Editing a nanobody against a sulfur carrier protein

The target was a bacterial molybdopterin synthase sulfur carrier subunit.

Target sequence: MVTIHLFGMTKMLAGNQGTLSLSLHDGKRVKDLVSVIDAAYPKIGELLQKKKVLVSVNQEIAHEDLEVKDGDEIALLPPFAGGSEGC

Starting nanobody, numbered sequentially along the chain: EVQLVESGGGLVQPGGSLRLSCAASGFTISDDYMHWVRQAPGKGLEWIGRIDTGGSTNYAPSLKSLVTISRDNSKNTLYLQMNSLRAEDTATYYCVRFRLGNGGYAYIHWGQGTTVTVSS

In silico complex, binder last:
């Protein structure tokens, strides 16, 4: 299980949920996580696939081949000018 | 209020070097992870690297030989040094404050960006 923190546009596209909990069975990479998100939330998945939103793993912004482990903290970072945001 | 203001962008020739600055206010940059991210015209976001609270740096593997991130805590300013610039480095460059706090709260701030054009 991984916990995904959502902010801004990604939070709105998830019905204003601030977090998601998702299971990764095999293929424990960021790209596999993106595929799981795309299946459950196609509009968020589209943003990730088009690289309009960044993925962080444990406060490190990640490329698609970075390994994700159980208990990692994931965040989706939409671009925008200025501001702070809580989930 | 928190502000991040990038500067130092402009026109540069291929093979040249450029240093970008990000002046921060409203927080102390050494207390947070600071990142550089770029977006080429018509392309998605590309993470360049970060500097951690302890001063350790990490870079995207494809860029680590070309860039250096540093900071000047007395000026509360983040820097990105870029060398051996190529046309594909043409982009808007953003500095980004990101820290995931307790209880799922996050500090997420983007600057307005500074544009670098690499062209002869």
């Amino acid at each position: 299980m991984v916990t995904i923190h959502l902010f801004g546009m990604t939070k709105m596209l998830a019905g204003n949920q601030g977090t998601l909990s998702l299971s990764l069975h095999d293929g424990k990479r960021v790209k596999d996580l993106v595929s799981v998100i795309d299946a459950a939330y196609p509009k968020i998945g589209e943003l990730l696939q088009k690289k309009k939103v960044l993925v962080s793993v444990n406060q490190e912004i990640a490329h698609e081949d970075l390994e994700v482990k159980d208990g990692d903290e994931i965040a989706l970072l939409p671009p925008f000018a200025g501001g702070s945001e809580g989930c | 209020e928190v502000q991040l203001v990038e500067s130092g962008g402009g026109l540069v020739q291929p093979g040249g070097s450029l240093r970008l600055s990000c002046a921060a206010s409203g927080f102390t940059i050494s207390d947070d992870y600071m990142h550089w991210v770029r977006q080429a015209p018509g392309k998605g976001l590309e993470w360049i690297g970060r500097i951690d609270t302890g001063g350790s740096t990490n870079y995207a593997p494809s860029l680590k030989s070309l860039v250096t991130i540093s900071r000047d805590n007395s000026k509360n300013t983040l820097y990105l040094q870029m060398n051996s610039l190529r046309a594909e480095d043409t982009a808007t460059y953003y500095c980004v404050r990101f820290r995931l706090g307790n209880g799922g709260y996050a500090y997420i701030h983007w600057g307005q960006g500074t544009t670098v054009t690499v062209s002869s």

All structures and binding effects described here came from a prediction model, not from laboratory measurements.

The first mutant combined R99K, L100Y and N102R in the binder's CDR3 loop, and predicted affinity increased sharply. The starting nanobody could not be placed reliably, but now its Tyr100 lay against target His5, Ser56, Gln59, Glu73, Ile74 and Ala75. It hydrogen bonded to Ser56 and the target backbone at Ser56, Asn58 and Gln59, while its own backbone bonded to Gln59. Binder Lys99 and Arg102 only grazed the target, so the tyrosine's ring and hydroxyl offered a plausible, though not isolated, explanation. This mutant became the parent sequence.

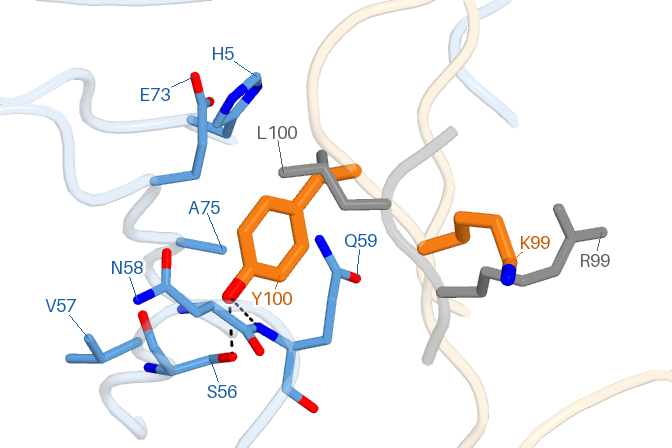
L100Y and R99K near target His5, Ser56, Asn58 and Gln59, with old side chains gray, new ones orange and target residues blue. In every panel, a dashed line is a polar contact in that particular model; some don't hold up in repeat predictions, and the text doesn't count them.

With F98Y and R102S, the next mutant underperformed in silico and was dropped. Binder Phe98 had rested on target Ser56, Gln59, Ile61 and Leu77. Tyrosine kept those neighbors and added hydrogen bonds to Ser56 and the Gln59 backbone, while binder Ser102 lost a faint contact with target Glu73. The new bonds may not have repaid the cost of removing a hydroxyl from water, or the arginine may have mattered.

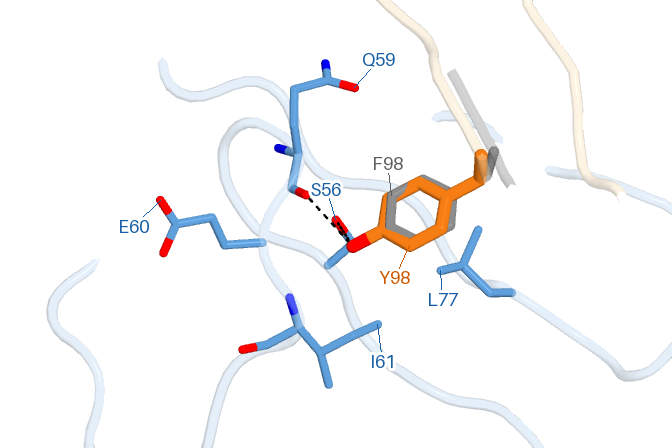
F98Y beside target Ser56, Gln59, Ile61 and Leu77.

The pair A106S and I108V was computed to be favorable, and both edits entered the parent sequence. Before and after, binder residue 106 leaned on target Phe7, and residue 108 on Phe7 and Leu77. These unchanged contacts did not explain the gain.

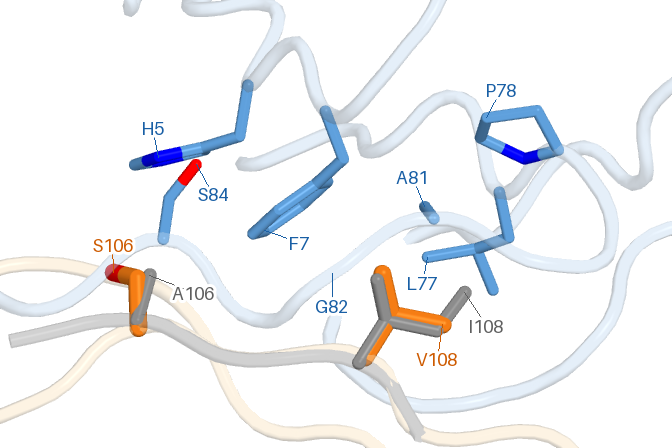
I108V and A106S near target Phe7 and Leu77.

Y100R with Y105T was predicted to destabilize the complex severely, and the parent sequence stood. No reliable binding arrangement remained. Binder Tyr105 had made no lasting contact, so the likelier cause was trading the closely fitted Tyr100 ring for a flexible, charged chain.

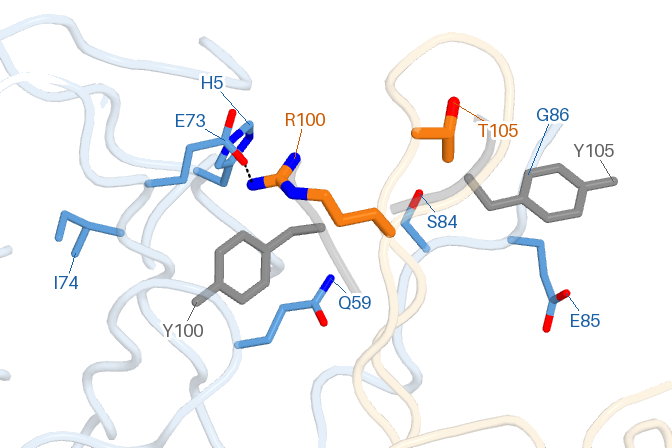
Y100R and Y105T with target His5, Gln59, Glu73 and Gly86.

Predicted affinity decreased steeply with F98Q and G101I, and neither was kept. The model could no longer settle on a placement. Glutamine removed the binder's nonpolar ring from target Ile61 and Leu77, while isoleucine added bulk where binder Gly101 had skimmed target His5, Gln59 and Glu73. Either change could have been responsible.

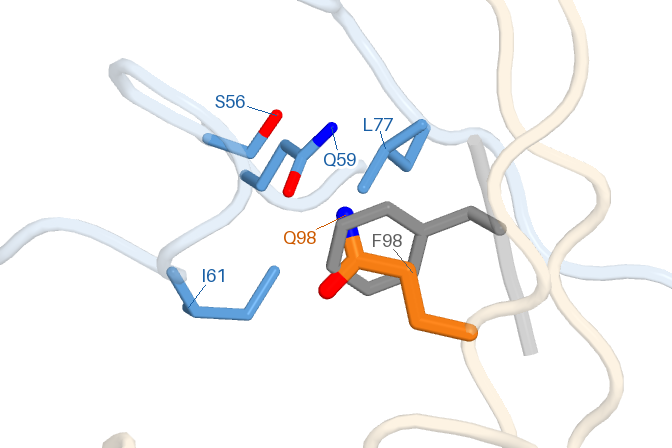
F98Q among target Ser56, Gln59, Ile61 and Leu77.

A mutant carrying K99T, G104E and S106G was computed to be strongly unfavorable and was set aside. Binder Thr99 gained a hydrogen bond to target Gln59, and binder His35 reached target Ile61. However, the binder's Gly106 scarcely met target Phe7, its Glu104 found no partner, and its Tyr100 lost both packing and a backbone-directed bond at target Ser56, along with its own backbone's bond to Gln59. Edits around the tyrosine had apparently loosened its fit.

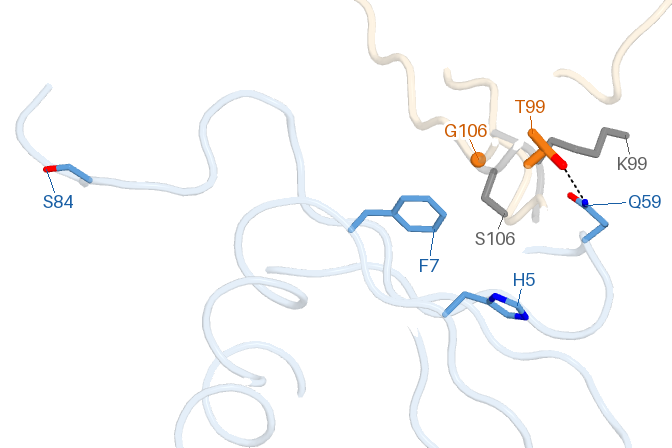
S106G and K99T near target Phe7 and Gln59.

F98M plus Y105S underperformed in silico by a wide margin, leaving the parent sequence unchanged. Binder Met98 still covered target Ser56, Ile61 and Leu77 but missed Gln59, and binder residue 105 had no stable contact in either form. A flexible hydrophobic chain may have been a poor substitute for a flat ring, although an indirect effect of the serine remained possible.

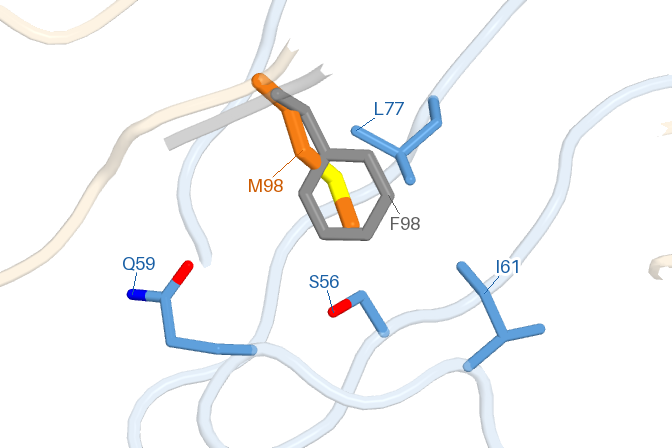
F98M with target Ser56, Gln59, Ile61 and Leu77.

G101H and Y105L left predicted affinity about the same and were not adopted. Like the glycine before it, binder His101 only brushed target His5, Gln59 and Glu73. Binder residue 105 stayed unengaged, and binder Arg102 picked up target Thr3. Both edited positions seemed to allow some variation.

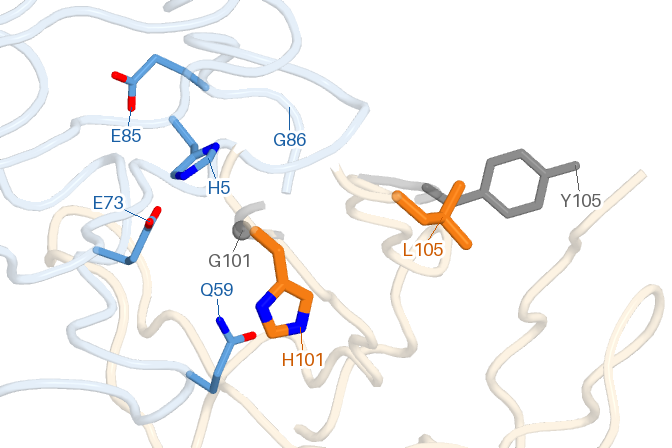
G101H and Y105L near target His5, Gln59, Glu73 and Gly86.

Together, Y100R and S106K were predicted to destabilize the complex greatly and were discarded. Of the tyrosine's network, binder Arg100 retained only a contact with target Gln59, and binder Lys106 hardly reached target Phe7. The nanobody shifted, bringing its Tyr105 onto target Phe7 and Gln59 and drawing its Phe98 off target Ser56. The new contacts apparently could not replace those of Tyr100.

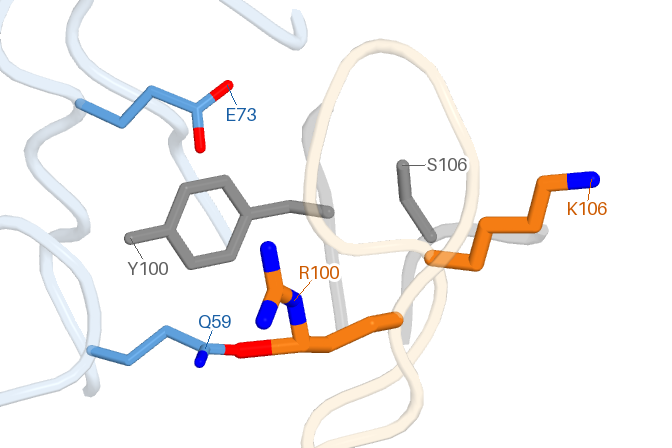
Y100R and S106K by target Gln59 and Glu73, with the old binder overlaid on the new pose.

The mutant with D52S in CDR2 and G104L in CDR3 outperformed the parent sequence in silico and took its place. Binder residue 52 had no persistent target contact before or after, and residue 104 went from none to a glancing touch on target Cys87. So little changed at the interface that the reason remained unclear.

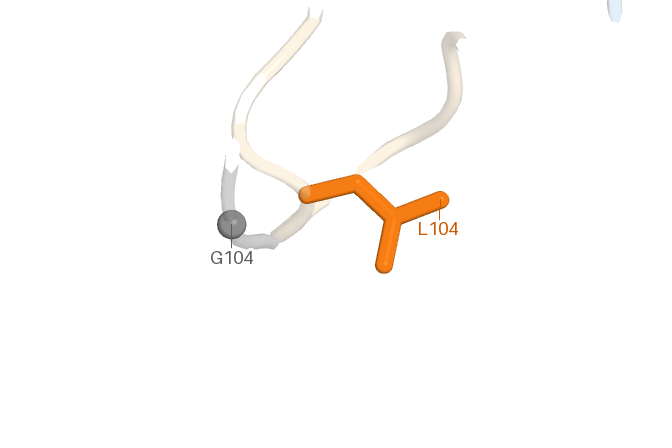
G104L in the binder, with no target residue near enough to be drawn.

K99E and Y100T brought a large decrease in predicted affinity and were not carried forward. Binder Thr100 merely grazed target Gln59, and binder Glu99 lost the lysine's light contacts with target Phe7 and Gln59. The nanobody moved, and its Tyr105 replaced its Ser106 against Phe7. Threonine was probably too short to fill the tyrosine's site, though the charge reversal could also have contributed.

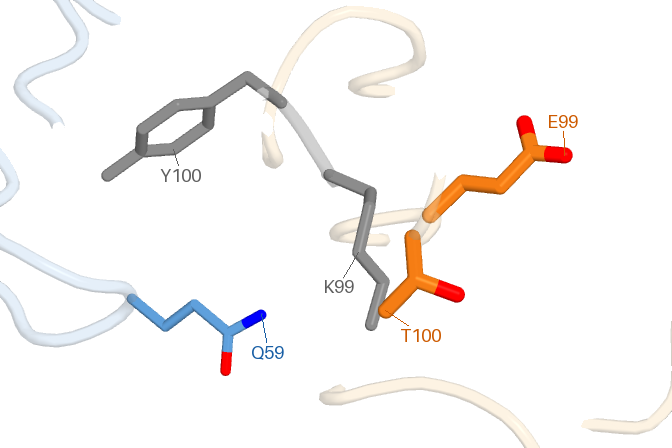
Y100T and K99E near target Gln59, with the old binder superimposed on the new pose.

The combination of Y100H, R102D and V108I was computed to be highly unfavorable, so the parent sequence stayed. In a shifted complex, binder His100 barely met target Gln59, suggesting that a smaller ring could not reproduce the tyrosine's reach. Binder Asp102 lost the arginine's slight contacts with target His5 and Glu73, perhaps repelled by the glutamate. Binder residues 108 and 106 also let go of target Phe80 and Phe7, respectively, although binder His35 gained target Ile61.

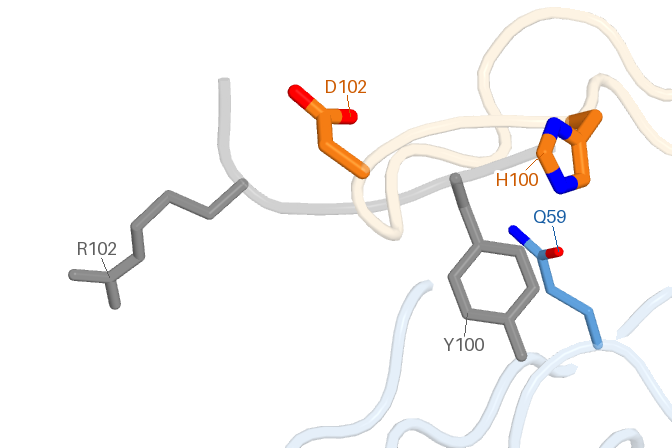
Y100H and R102D near target Gln59, with the old binder laid over the new pose.

L104R, S106K and Y107F were computed to be roughly neutral and were not retained. Binder Lys106 stayed against target Phe7 and added hydrogen bonds to target His5 and the Gly18 backbone. Meanwhile, binder residues 104 and 107 lost marginal contacts with target Cys87 and Glu85, respectively. Extra hydrogen bonds again brought no net benefit, possibly because water served those groups about as well.

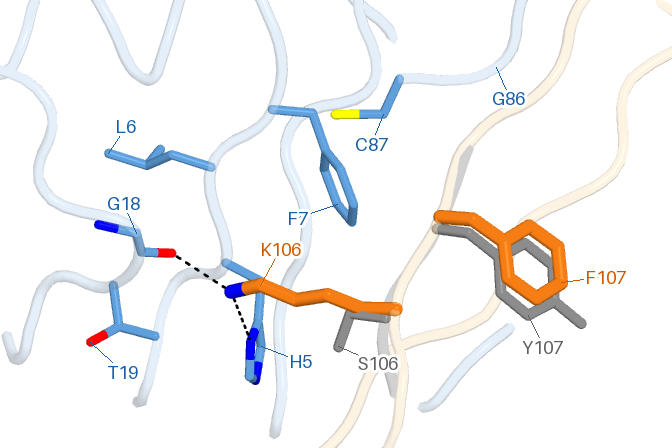
S106K and Y107F with target His5, Phe7 and Gly18.

A mutant pairing F98E with Y105L underperformed heavily in silico and was dropped. It had no dependable placement, whereas in the parent sequence binder Phe98 held its usual patch and binder Tyr105 now rested on target Gly86. Since Y105L had been tolerated in an earlier background, the likelier problem was a negative charge facing nonpolar target Ile61 and Leu77.

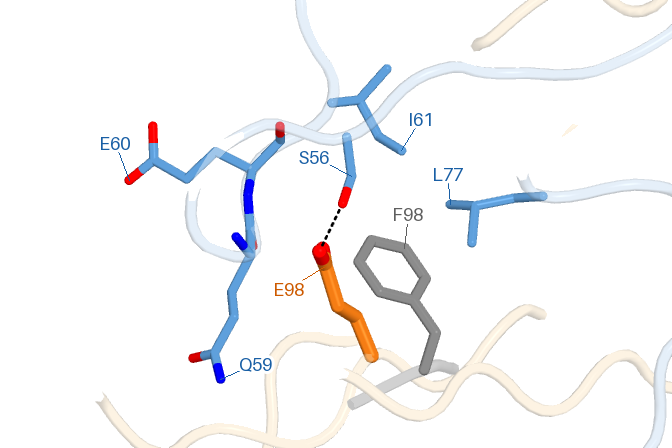
F98E near target Gln59, Glu60, Ile61 and Leu77.

Predicted affinity decreased markedly with R50N, Y100S and G101L, and the parent sequence was kept. The salt bridge from binder Arg50 to target Glu60 disappeared. Binder Ser100 still touched target His5 and bonded to Gln59, but lost the tyrosine's other partners. New contacts from binder Leu101 to target Gln59, and from the binder's Arg102 backbone to target Glu73, evidently did not compensate.

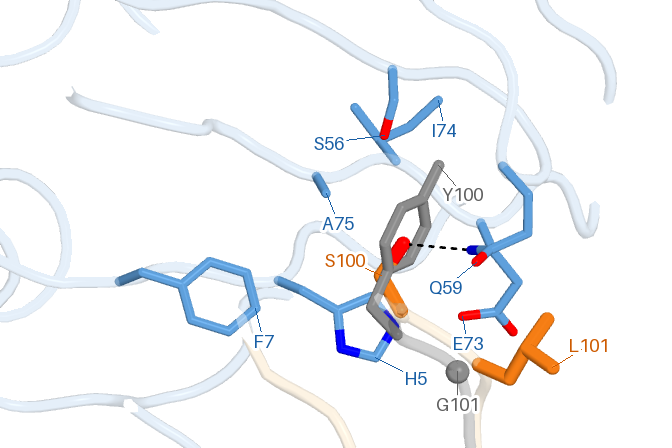
Y100S and G101L among target His5, Ser56, Gln59 and Glu73.

Y100P with R102G was predicted to destabilize the complex substantially and was rejected. Binder Pro100 contacted only target Gln59, binder Gly102 lost the light touch on target His5 and Glu73, and the nanobody slid so that its Val108 left target Phe7. Proline has neither a hydroxyl nor a backbone NH, which probably helped undo the hydrogen bond network.

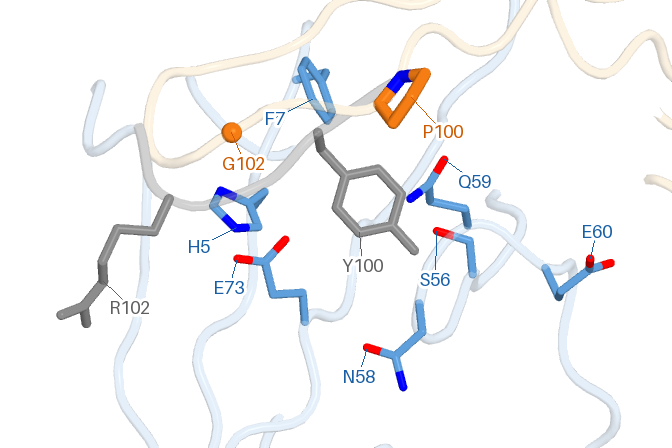
Y100P and R102G near target His5, Ser56, Gln59 and Glu73.

The best design overall was the parent sequence carrying D52S, R99K, L100Y, N102R, G104L, A106S and I108V. It far outperformed the starting nanobody in silico and had a confidently predicted interface.

Final sequence: EVQLVESGGGLVQPGGSLRLSCAASGFTISDDYMHWVRQAPGKGLEWIGRISTGGSTNYAPSLKSLVTISRDNSKNTLYLQMNSLRAEDTATYYCVRFKYGRGLYSYVHWGQGTTVTVSS

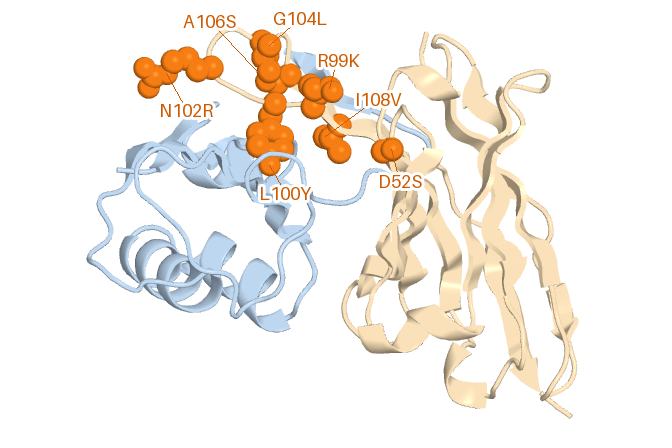
The whole final complex, with the target pale blue, the binder pale orange and side chains that differ from the start as orange spheres.

Against this target, the predictions favored a pair of aromatic residues in the binder's CDR3. Position 100 suited tyrosine, whose ring and hydroxyl could combine packing near target His5, Glu73 and Ala75 with hydrogen bonding around Ser56, Asn58 and Gln59. Position 98 suited phenylalanine, a flat, nonpolar cover for target Ile61 and Leu77. Every mutant that replaced either residue lost predicted affinity, although each also carried other edits.

Around that core, the binder's small Ser106 and hydrophobic Val108 met target Phe7, with Val108 extending to Leu77 and Phe80, and its positive Arg50 paired with target Glu60. The unedited framework supplied more hydrophobic surface: binder Val37, Leu45 and Trp110 gathered on target Leu54, Trp110 also covered target Pro78 through Phe80, and binder Trp47 met target Ile61. Binder Tyr105 and His109 touched the target's tail at Gly86 and Ser84.

The predictions left some room for variation at binder positions 101 and 104 through 107, provided Tyr100 stayed seated. They disfavored short or charged replacements at 100, polar or flexible ones at 98, and new hydrogen bonds gained at the expense of that aromatic core.